The target was the copper chaperone PCu(A)C from a Verrucomicrobiota bacterium, or possibly one domain of it. The site comprised its N-terminal segment, the neighbouring strands and an acidic loop.

Target sequence: MALIVKTLAAGNANQSGDNTLYTVPPSKSAVVYNMRLVNAAATATTANLKVKPSNTGLPTARIYKKDHVLAVGAMLLVEDPLTLGQGDKVQLNLSGGLSANFTVNGVERDE

Starting minibinder, 87 residues: SERAWDRIARAIQQVREAAEASGGRIIDHDALNNASAQMENFGFSDDEIIPIQIALIRGQNRSNPEEREAYFREGEALARRALDANQ

Backbone model:
Amino acid sequence: MALIVKTLAAGNANQSGDNTLYTVPPSKSAVVYNMRLVNAAATATTANLKVKPSNTGLPTARIYKKDHVLAVGAMLLVEDPLTLGQGDKVQLNLSGGLSANFTVNGVERDE
Amino acid sequence: SERAWDRIARAIQQVREAAEASGGRIIDHDALNNASAQMENFGFSDDEIIPIQIALIRGQNRSNPEEREAYFREGEALARRALDANQ
């Protein structure tokens, strides 16, 4: 079965604090190839991208610059790959402007 | 084999052409998946294909043509290396 690159998740993150962008489905693993974010709010936002492992013994880890500021209308492309197991979450923490459009792109595999 | 490389190289060329047409604004997943299907047909493992897909999609994401070409050549070099290792 071929590795199928697709948009794993897309949406609008609009909560102050943590927004879950993507959760790896049960019985799957994923490799995230990139994420695209656009600040669609009327003000700048401070963004922290994180991975929250499903294993509660492992800490949530920031995966991009701490407190990255996105100006109104600014785009962020994050291309460091992520290798994720079932139930792992990609989260975007927002402070300030509360509207970020996102895509998460990559592959999922059955385990 | 020479036939396997010709097919894989053609598929990567289609990724280049899609990236040129979009100027890095739209990711063409179909072209990427066609390239991956060719590699799978010639016996590449997932571990060989994933780094190639990453290089190609990074190329698709570049608006600068020279940066695109650098990533596409990286993908080709990885594919050539994997093909040689499978021979």
């Amino acid at each position: 079965m071929a590795l199928i690159v697709k948009t794993l998740a897309a949406g609008n993150a609009n909560q102050s604090g943590d927004n879950t962008l993507y959760t790896v489905p049960p019985s799957k693993s994923a490799v995230v190839y990139n994420m695209r974010l656009v600040n669609a709010a009327a003000t700048a936002t401070t963004a922290n991208l994180k991975v929250k492992p499903s294993n509660t013994g492992l800490p949530t880890a920031r995966i991009y610059k701490k407190d990255h500021v996105l100006a109104v209308g600014a785009m962020l492309l994050v291309e460091d790959p992520l290798t994720l197991g079932q139930g792992d979450k990609v989260q975007l923490n927002l402070s300030g402007g509360l509207s970020a459009n996102f895509t998460v792109n990559g592959v999922e595999r059955d385990e | 084999s020479e036939r396997a490389w010709d097919r894989i190289a053609r598929a990567i060329q289609q990724v280049r052409e899609a990236a040129e047409a979009s100027g890095g604004r739209i990711i063409d997943h179909d072209a990427l998946n066609n390239a991956s299907a060719q590699m799978e047909n010639f016996g590449f493992s997932d571990d060989e294909i994933i780094p190639i897909q990453i290089a190609l999609i990074r190329g698709q994401n570049r608006s600068n043509p020279e940066e695109r070409e650098a990533y596409f050549r990286e993908g080709e070099a990885l594919a050539r290396r994997a093909l040689d290792a499978n021979q």

Helix 2 of the binder lay along the target's Met1 to Lys6. Helix 3 crossed a hydrophobic patch formed by the target's Leu3, Val5, Val31 and Tyr33, running from target Arg109 at one end to Glu79 at the other. Each mutant was made from the best design so far, the baseline, and compared with it. The structures and binding effects, however plausible, were all computed rather than measured.

## Mutant 1: N33L

The binder with N33L was predicted to bind far less avidly than the baseline. In helix 2, Asn33 had rested against target Ile4 and Val5 and hydrogen-bonded to the Val5 backbone. The mutant could not be placed reliably. Leucine is similar in size but lacks the side-chain amide, so losing that bond was a likely cause.

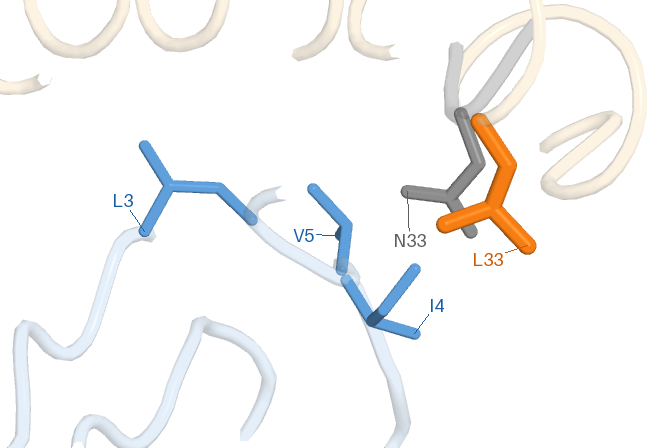
N33L laid onto the earlier design's pose, with the old side chain gray, the new one orange, and target Leu3, Ile4 and Val5 blue. These views use one predicted model apiece and draw its polar contacts as dashes; a bond that most other predictions lack is treated as absent in the text.

## Mutant 2: E40D

E40D left the binder about equally potent in predicted binding, and was not kept. Glu40, in helix 2, had touched target Met1 and Ala2 and hydrogen-bonded to the Ala2 backbone. The shorter aspartate merely leaned against Ala2, suggesting that the longer reach to the target's terminus was dispensable.

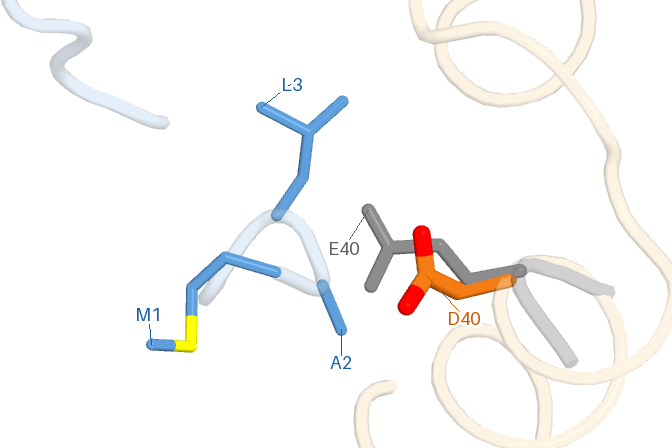
E40D beside target Met1, Ala2 and Leu3.

## Mutant 3: R62Y

When R62Y was applied, predicted binding went down sharply. Arg62, in the loop after helix 3, had formed a salt bridge with target Glu79, which neutral tyrosine cannot do. No dependable binding mode emerged, but I suspect the charge pair had helped secure this end of the interface.

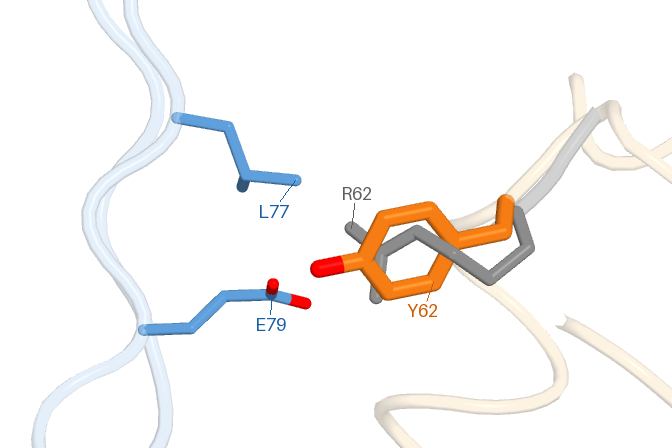
R62Y superposed on the earlier design's pose, near target Leu77 and Glu79.

## Mutant 4: I54S

For the I54S mutant, the modelled interface bound much as before, so the baseline stood. Ile54 in helix 3 had contacted target Tyr33 and Pro81, whereas serine reached only Tyr33. Binder Gln53 also lost touch with target Val5, and binder Asn61 lost its hydrogen bond to Glu79. Perhaps in compensation, binder Ile57 met target Val5 and binder Arg58 formed a salt bridge with target Asp80.

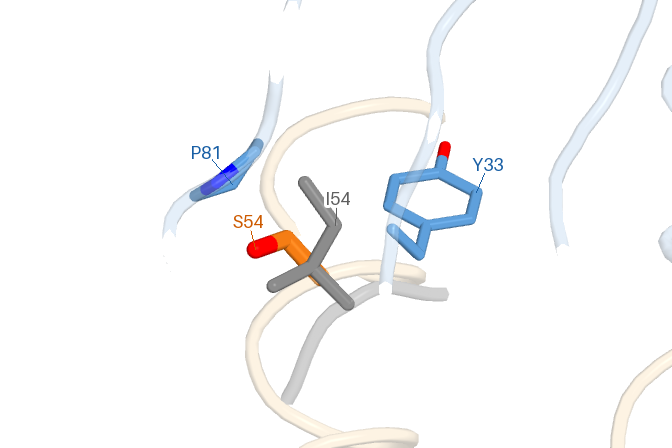
I54S with target Tyr33 and Pro81.

## Mutant 5: Q53Y

Incorporating Q53Y was predicted to reduce affinity greatly. From the middle of helix 3, Gln53 had nestled against target Val5 and Tyr33 while hydrogen-bonding to Tyr33 and the Leu3 backbone. The mutant's placement was uncertain. A bulky, rigid ring probably could not satisfy those polar partners in the space available.

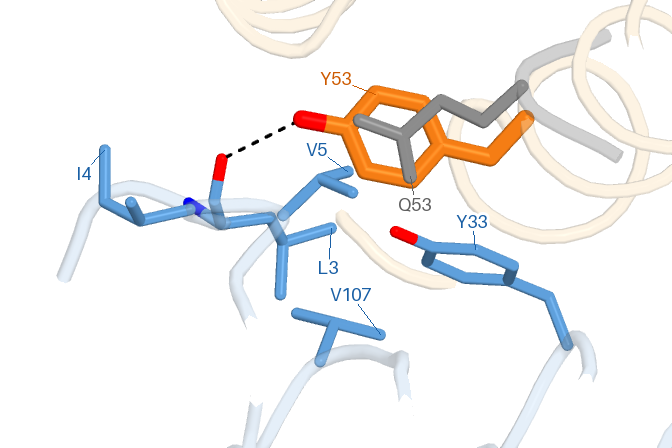
Q53Y among target Leu3, Ile4, Val5, Tyr33 and Val107.

## Mutant 6: Q53E

As a result of Q53E, computed affinity decreased. Glutamate kept the packing and hydrogen bond with target Tyr33 but lost the Val5 contact and the Leu3 backbone bond. In helix 2, Asn33 stopped packing against target Val5, and Glu40 lost its bond to the Ala2 backbone. Glutamate has glutamine's shape, so the likely trouble was trading a hydrogen-bond donor for a charge in hydrophobic surroundings.

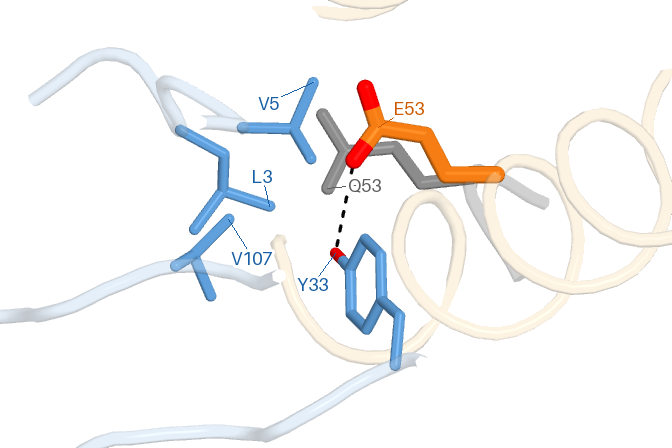
Q53E with target Leu3, Val5, Tyr33 and Val107.

## Mutant 7: Q53V

The binder carrying Q53V was expected to bind much less avidly than the baseline, and gave no convincing complex. Valine's short, nonpolar side chain cannot replace glutamine's bonds to target Leu3 and Tyr33. It also branches at the beta carbon, which helices tend to disfavor.

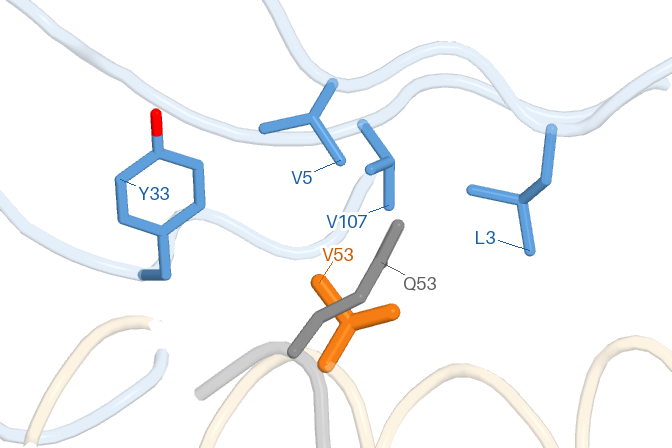
Q53V facing target Leu3, Val5, Tyr33 and Val107.

## Mutant 8: I50L

I50L rendered the binder far less potent in predicted binding. Ile50 in helix 3 had sat against target Leu3, Val31 and Tyr33, while the leucine mutant found no well-defined position. Since these side chains share their volume and hydrophobic character, the patch apparently depended on isoleucine's particular branching.

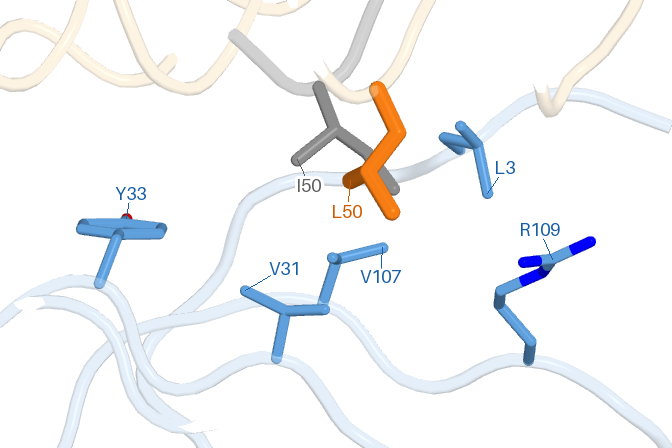
I50L amid target Leu3, Val31, Tyr33, Val107 and Arg109.

## Mutant 9: I49K

With I49K applied, modelled binding fell steeply. Lysine still lay against target Leu3, as Ile49 of helix 3 had. In helix 2, His29 gained contact with target Thr7 and Ser36 bonded to the Leu3 backbone, while Glu40 lost its Ala2 backbone bond. The contacts alone did not explain so large a drop; putting a charge beside hydrophobic Leu3 may have been costly.

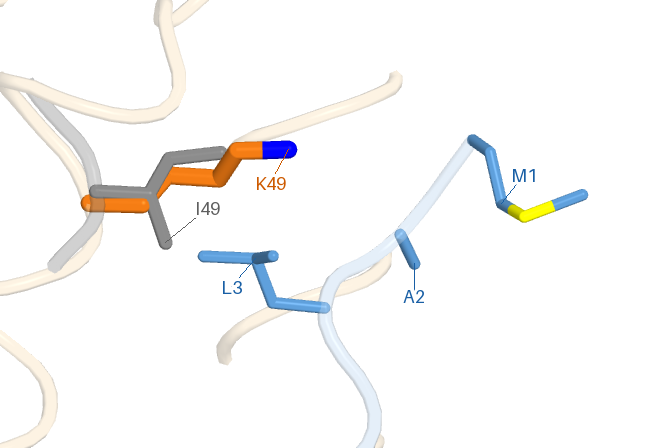
I49K next to target Met1, Ala2 and Leu3.

## Mutant 10: N33Y

For the N33Y mutant, the interface was predicted to bind far worse, and no trustworthy arrangement was found. Tyrosine has a polar hydroxyl, but presumably held it too far out to replace asparagine's bond to the target Val5 backbone. Together with N33L, this pointed to a need for a compact polar group.

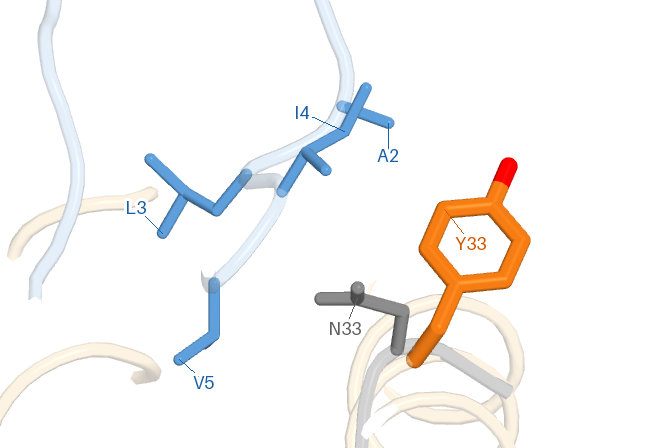
N33Y alongside target Ala2, Leu3, Ile4 and Val5.

## Mutant 11: G23K

Incorporating G23K boosted predicted affinity, and this mutant became the baseline. Position 23 lay in a binder loop, where neither glycine nor lysine made lasting contact with the target, so the interface offered no explanation. Replacing a flexible glycine might have steadied the loop, but that is conjecture.

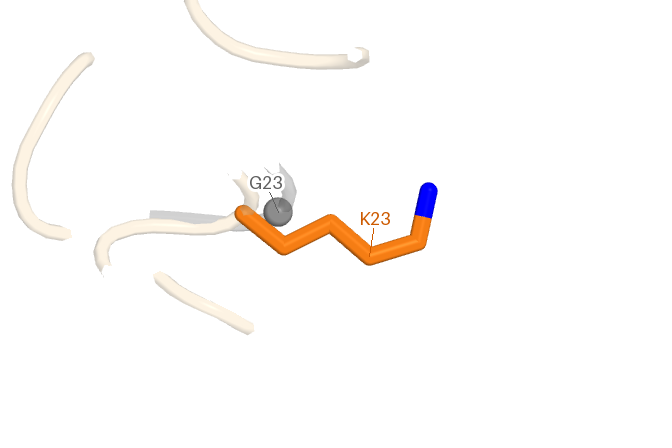
G23K, with no target residue near enough to be drawn.

## Mutant 12: Q53I

As a result of Q53I, expected affinity dropped far below that of the G23K baseline. The complex was too uncertain to interpret. Like valine, isoleucine is beta-branched and nonpolar, and its extra carbon apparently did not make up for glutamine's hydrogen bonding to the target.

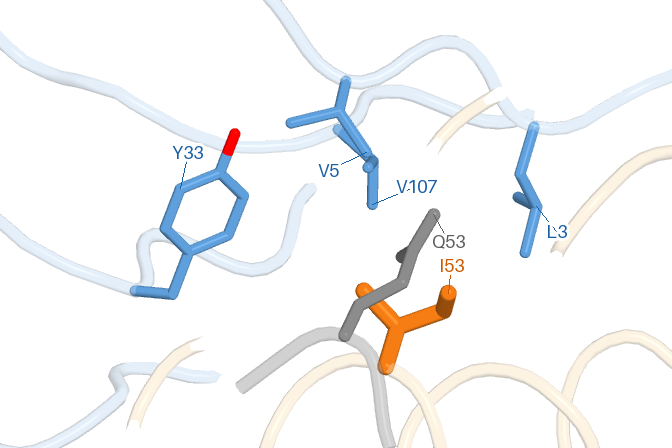
Q53I near target Leu3, Val5, Tyr33 and Val107.

## Mutant 13: Q53G

The binder with Q53G was predicted to bind far less avidly, and its position on the target was unresolved. Glycine removed the side chain that had met target Val5 and Tyr33, and may also have loosened helix 3. Crowding alone therefore seemed unlikely to explain this position's sensitivity.

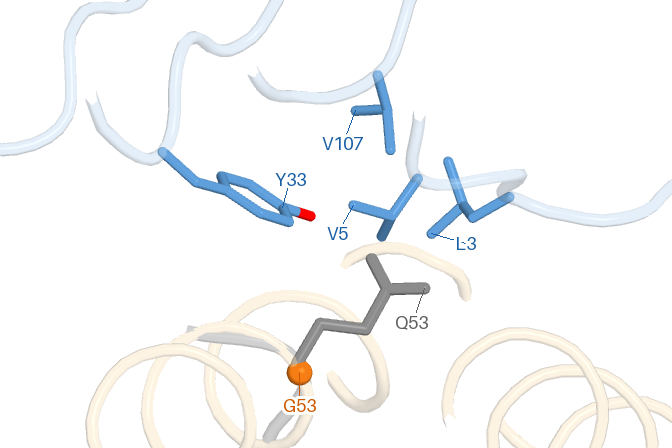
Q53G overlaid on the earlier design's pose, with target Leu3, Val5, Tyr33 and Val107.

## Mutant 14: H29F

H29F made the binder more potent in predicted binding, and joined G23K in the baseline. His29 in helix 2 had rested on target Val5 and Lys6. Phenylalanine kept those contacts and also reached target Asn105, although binder Leu32 drew away from Val5. The larger, less polar ring probably gave better cover to the valine and the aliphatic stem of the lysine.

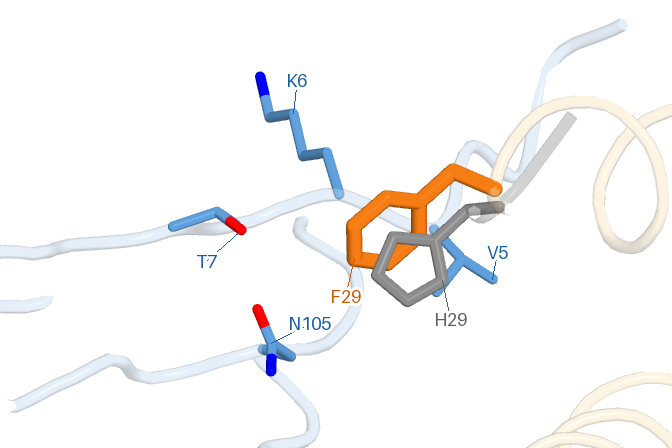
H29F against target Val5, Lys6, Thr7 and Asn105.

## Mutant 15: I57M

When I57M was applied, computed binding stayed roughly flat, and the mutation was not carried forward. Methionine met target Tyr33 from helix 3 as isoleucine had, and binder Leu32 regained contact with target Val5. Either hydrophobic side chain seemed adequate against this part of the ring.

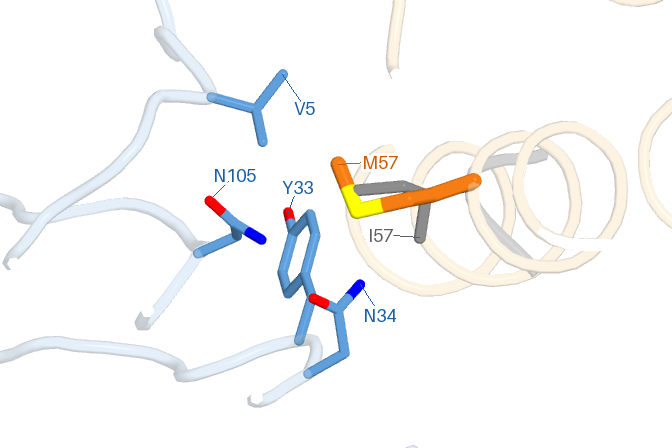
I57M with target Val5, Tyr33, Asn34 and Asn105.

## Mutant 16: Q53I on G23K/H29F

For Q53I on the updated baseline, the modelled interface bound far worse. Here Gln53 had touched target Val5 and Tyr33 and hydrogen-bonded only to Tyr33, with binder Glu40 bonding to the Leu3 backbone. Isoleucine still lay against Tyr33 but lost the hydrogen bond and the Val5 contact, and Glu40's bond to Leu3 went too. Merely touching the ring appeared insufficient.

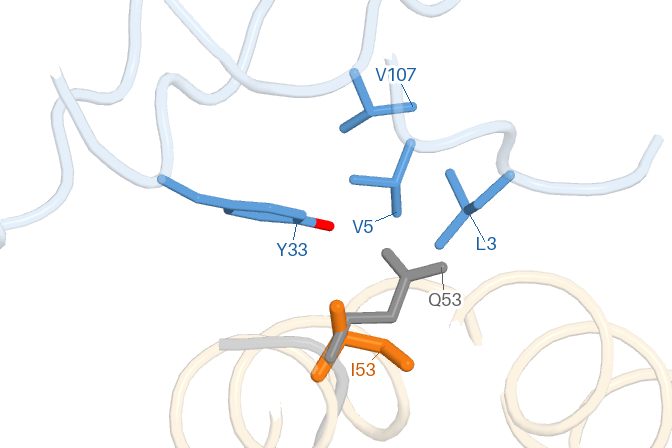
Q53I beside target Leu3, Val5, Tyr33 and Val107.

## Mutant 17: Q53L

Incorporating Q53L was expected to reduce affinity severely, and yielded no reliable complex. Leucine suits helices well, so beta branching was unlikely to be the whole problem with valine and isoleucine. All of these lack the amide with which glutamine had engaged target Tyr33.

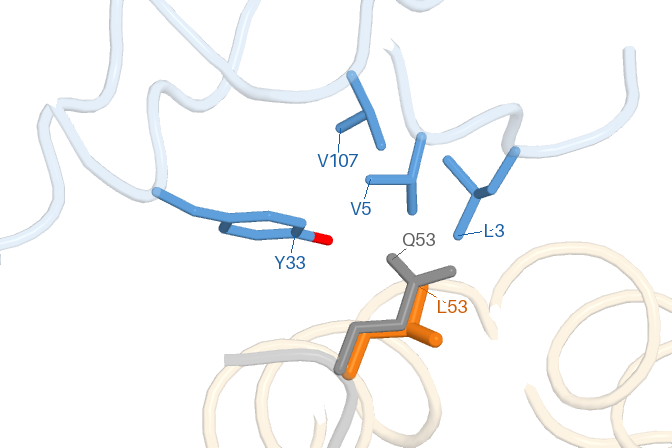
Q53L among target Leu3, Val5, Tyr33 and Val107.

## Mutant 18: S36H

As a result of S36H, predicted affinity decreased greatly. Ser36 in helix 2 had only grazed target Met1 and Leu3, whereas histidine pressed against Leu3 and hydrogen-bonded to its backbone. Those gains did not account for the outcome. The larger ring may have been awkward to accommodate so close to the target's main chain.

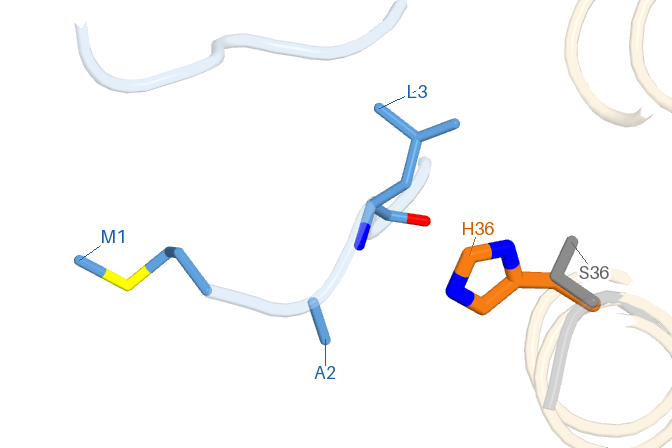
S36H near target Met1, Ala2 and Leu3.

## Mutant 19: R58S

The binder with R58S was predicted to bind less avidly than the baseline. Arg58 had reached from helix 3 to hydrogen-bond with the backbone of target Glu79, which serine only brushed. Arginine's length, and perhaps its positive charge beside this acidic loop, seemed to be useful.

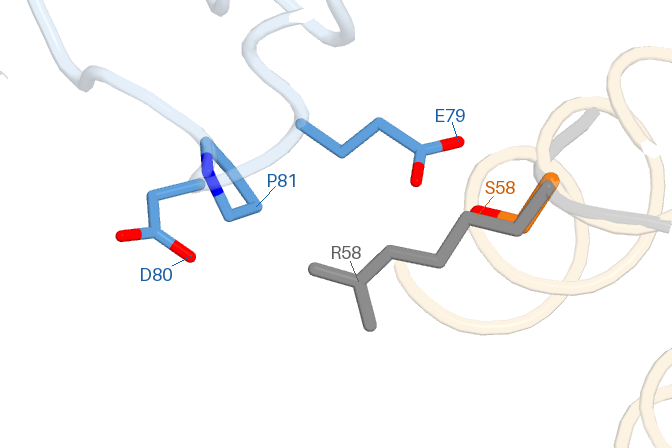
R58S facing target Glu79, Asp80 and Pro81.

## What the predictions favored

The best design was G23K/H29F, with a confidently modelled interface and predicted binding far better than that of the starting design.

Final sequence: SERAWDRIARAIQQVREAAEASKGRIIDFDALNNASAQMENFGFSDDEIIPIQIALIRGQNRSNPEEREAYFREGEALARRALDANQ

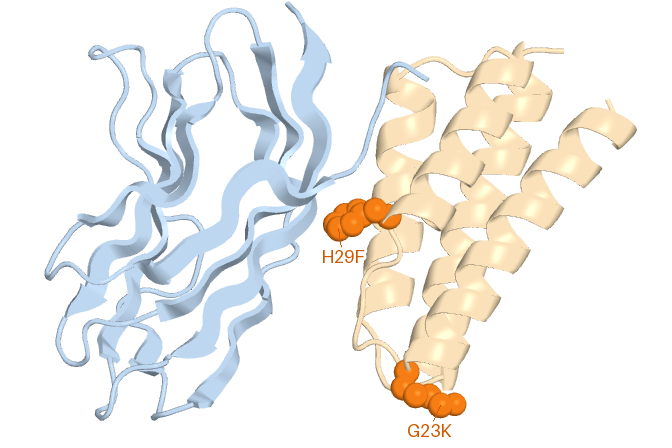
The final complex, with the target pale blue, the binder pale orange and the side chains changed by G23K/H29F as orange spheres.

Along the target's N-terminal segment, the predictions favored a binder with a nonpolar ring at position 29, a compact Asn33 bonding to the Val5 backbone, and a small Ser36. Over the hydrophobic patch, they favored binder Ile49 and Ile50 beside Gln53, whose neutral amide engaged target Tyr33 and which no tested replacement matched. Around target Glu79, they favored long, positive side chains at binder positions 58 and 62. Binder Asn61 also bonded to target Arg36 and Glu79, though it was never varied. Away from the interface, lysine was preferred to glycine at position 23, for unclear reasons.

Binder positions 40, 54 and 57 tolerated aspartate, serine and methionine, respectively. The changes to avoid, on these predictions, were replacing the amides at 33 and 53, introducing a positive charge at 49, shifting the branch at 50, adding bulk at 36, and removing the arginines that faced the target's acidic loop.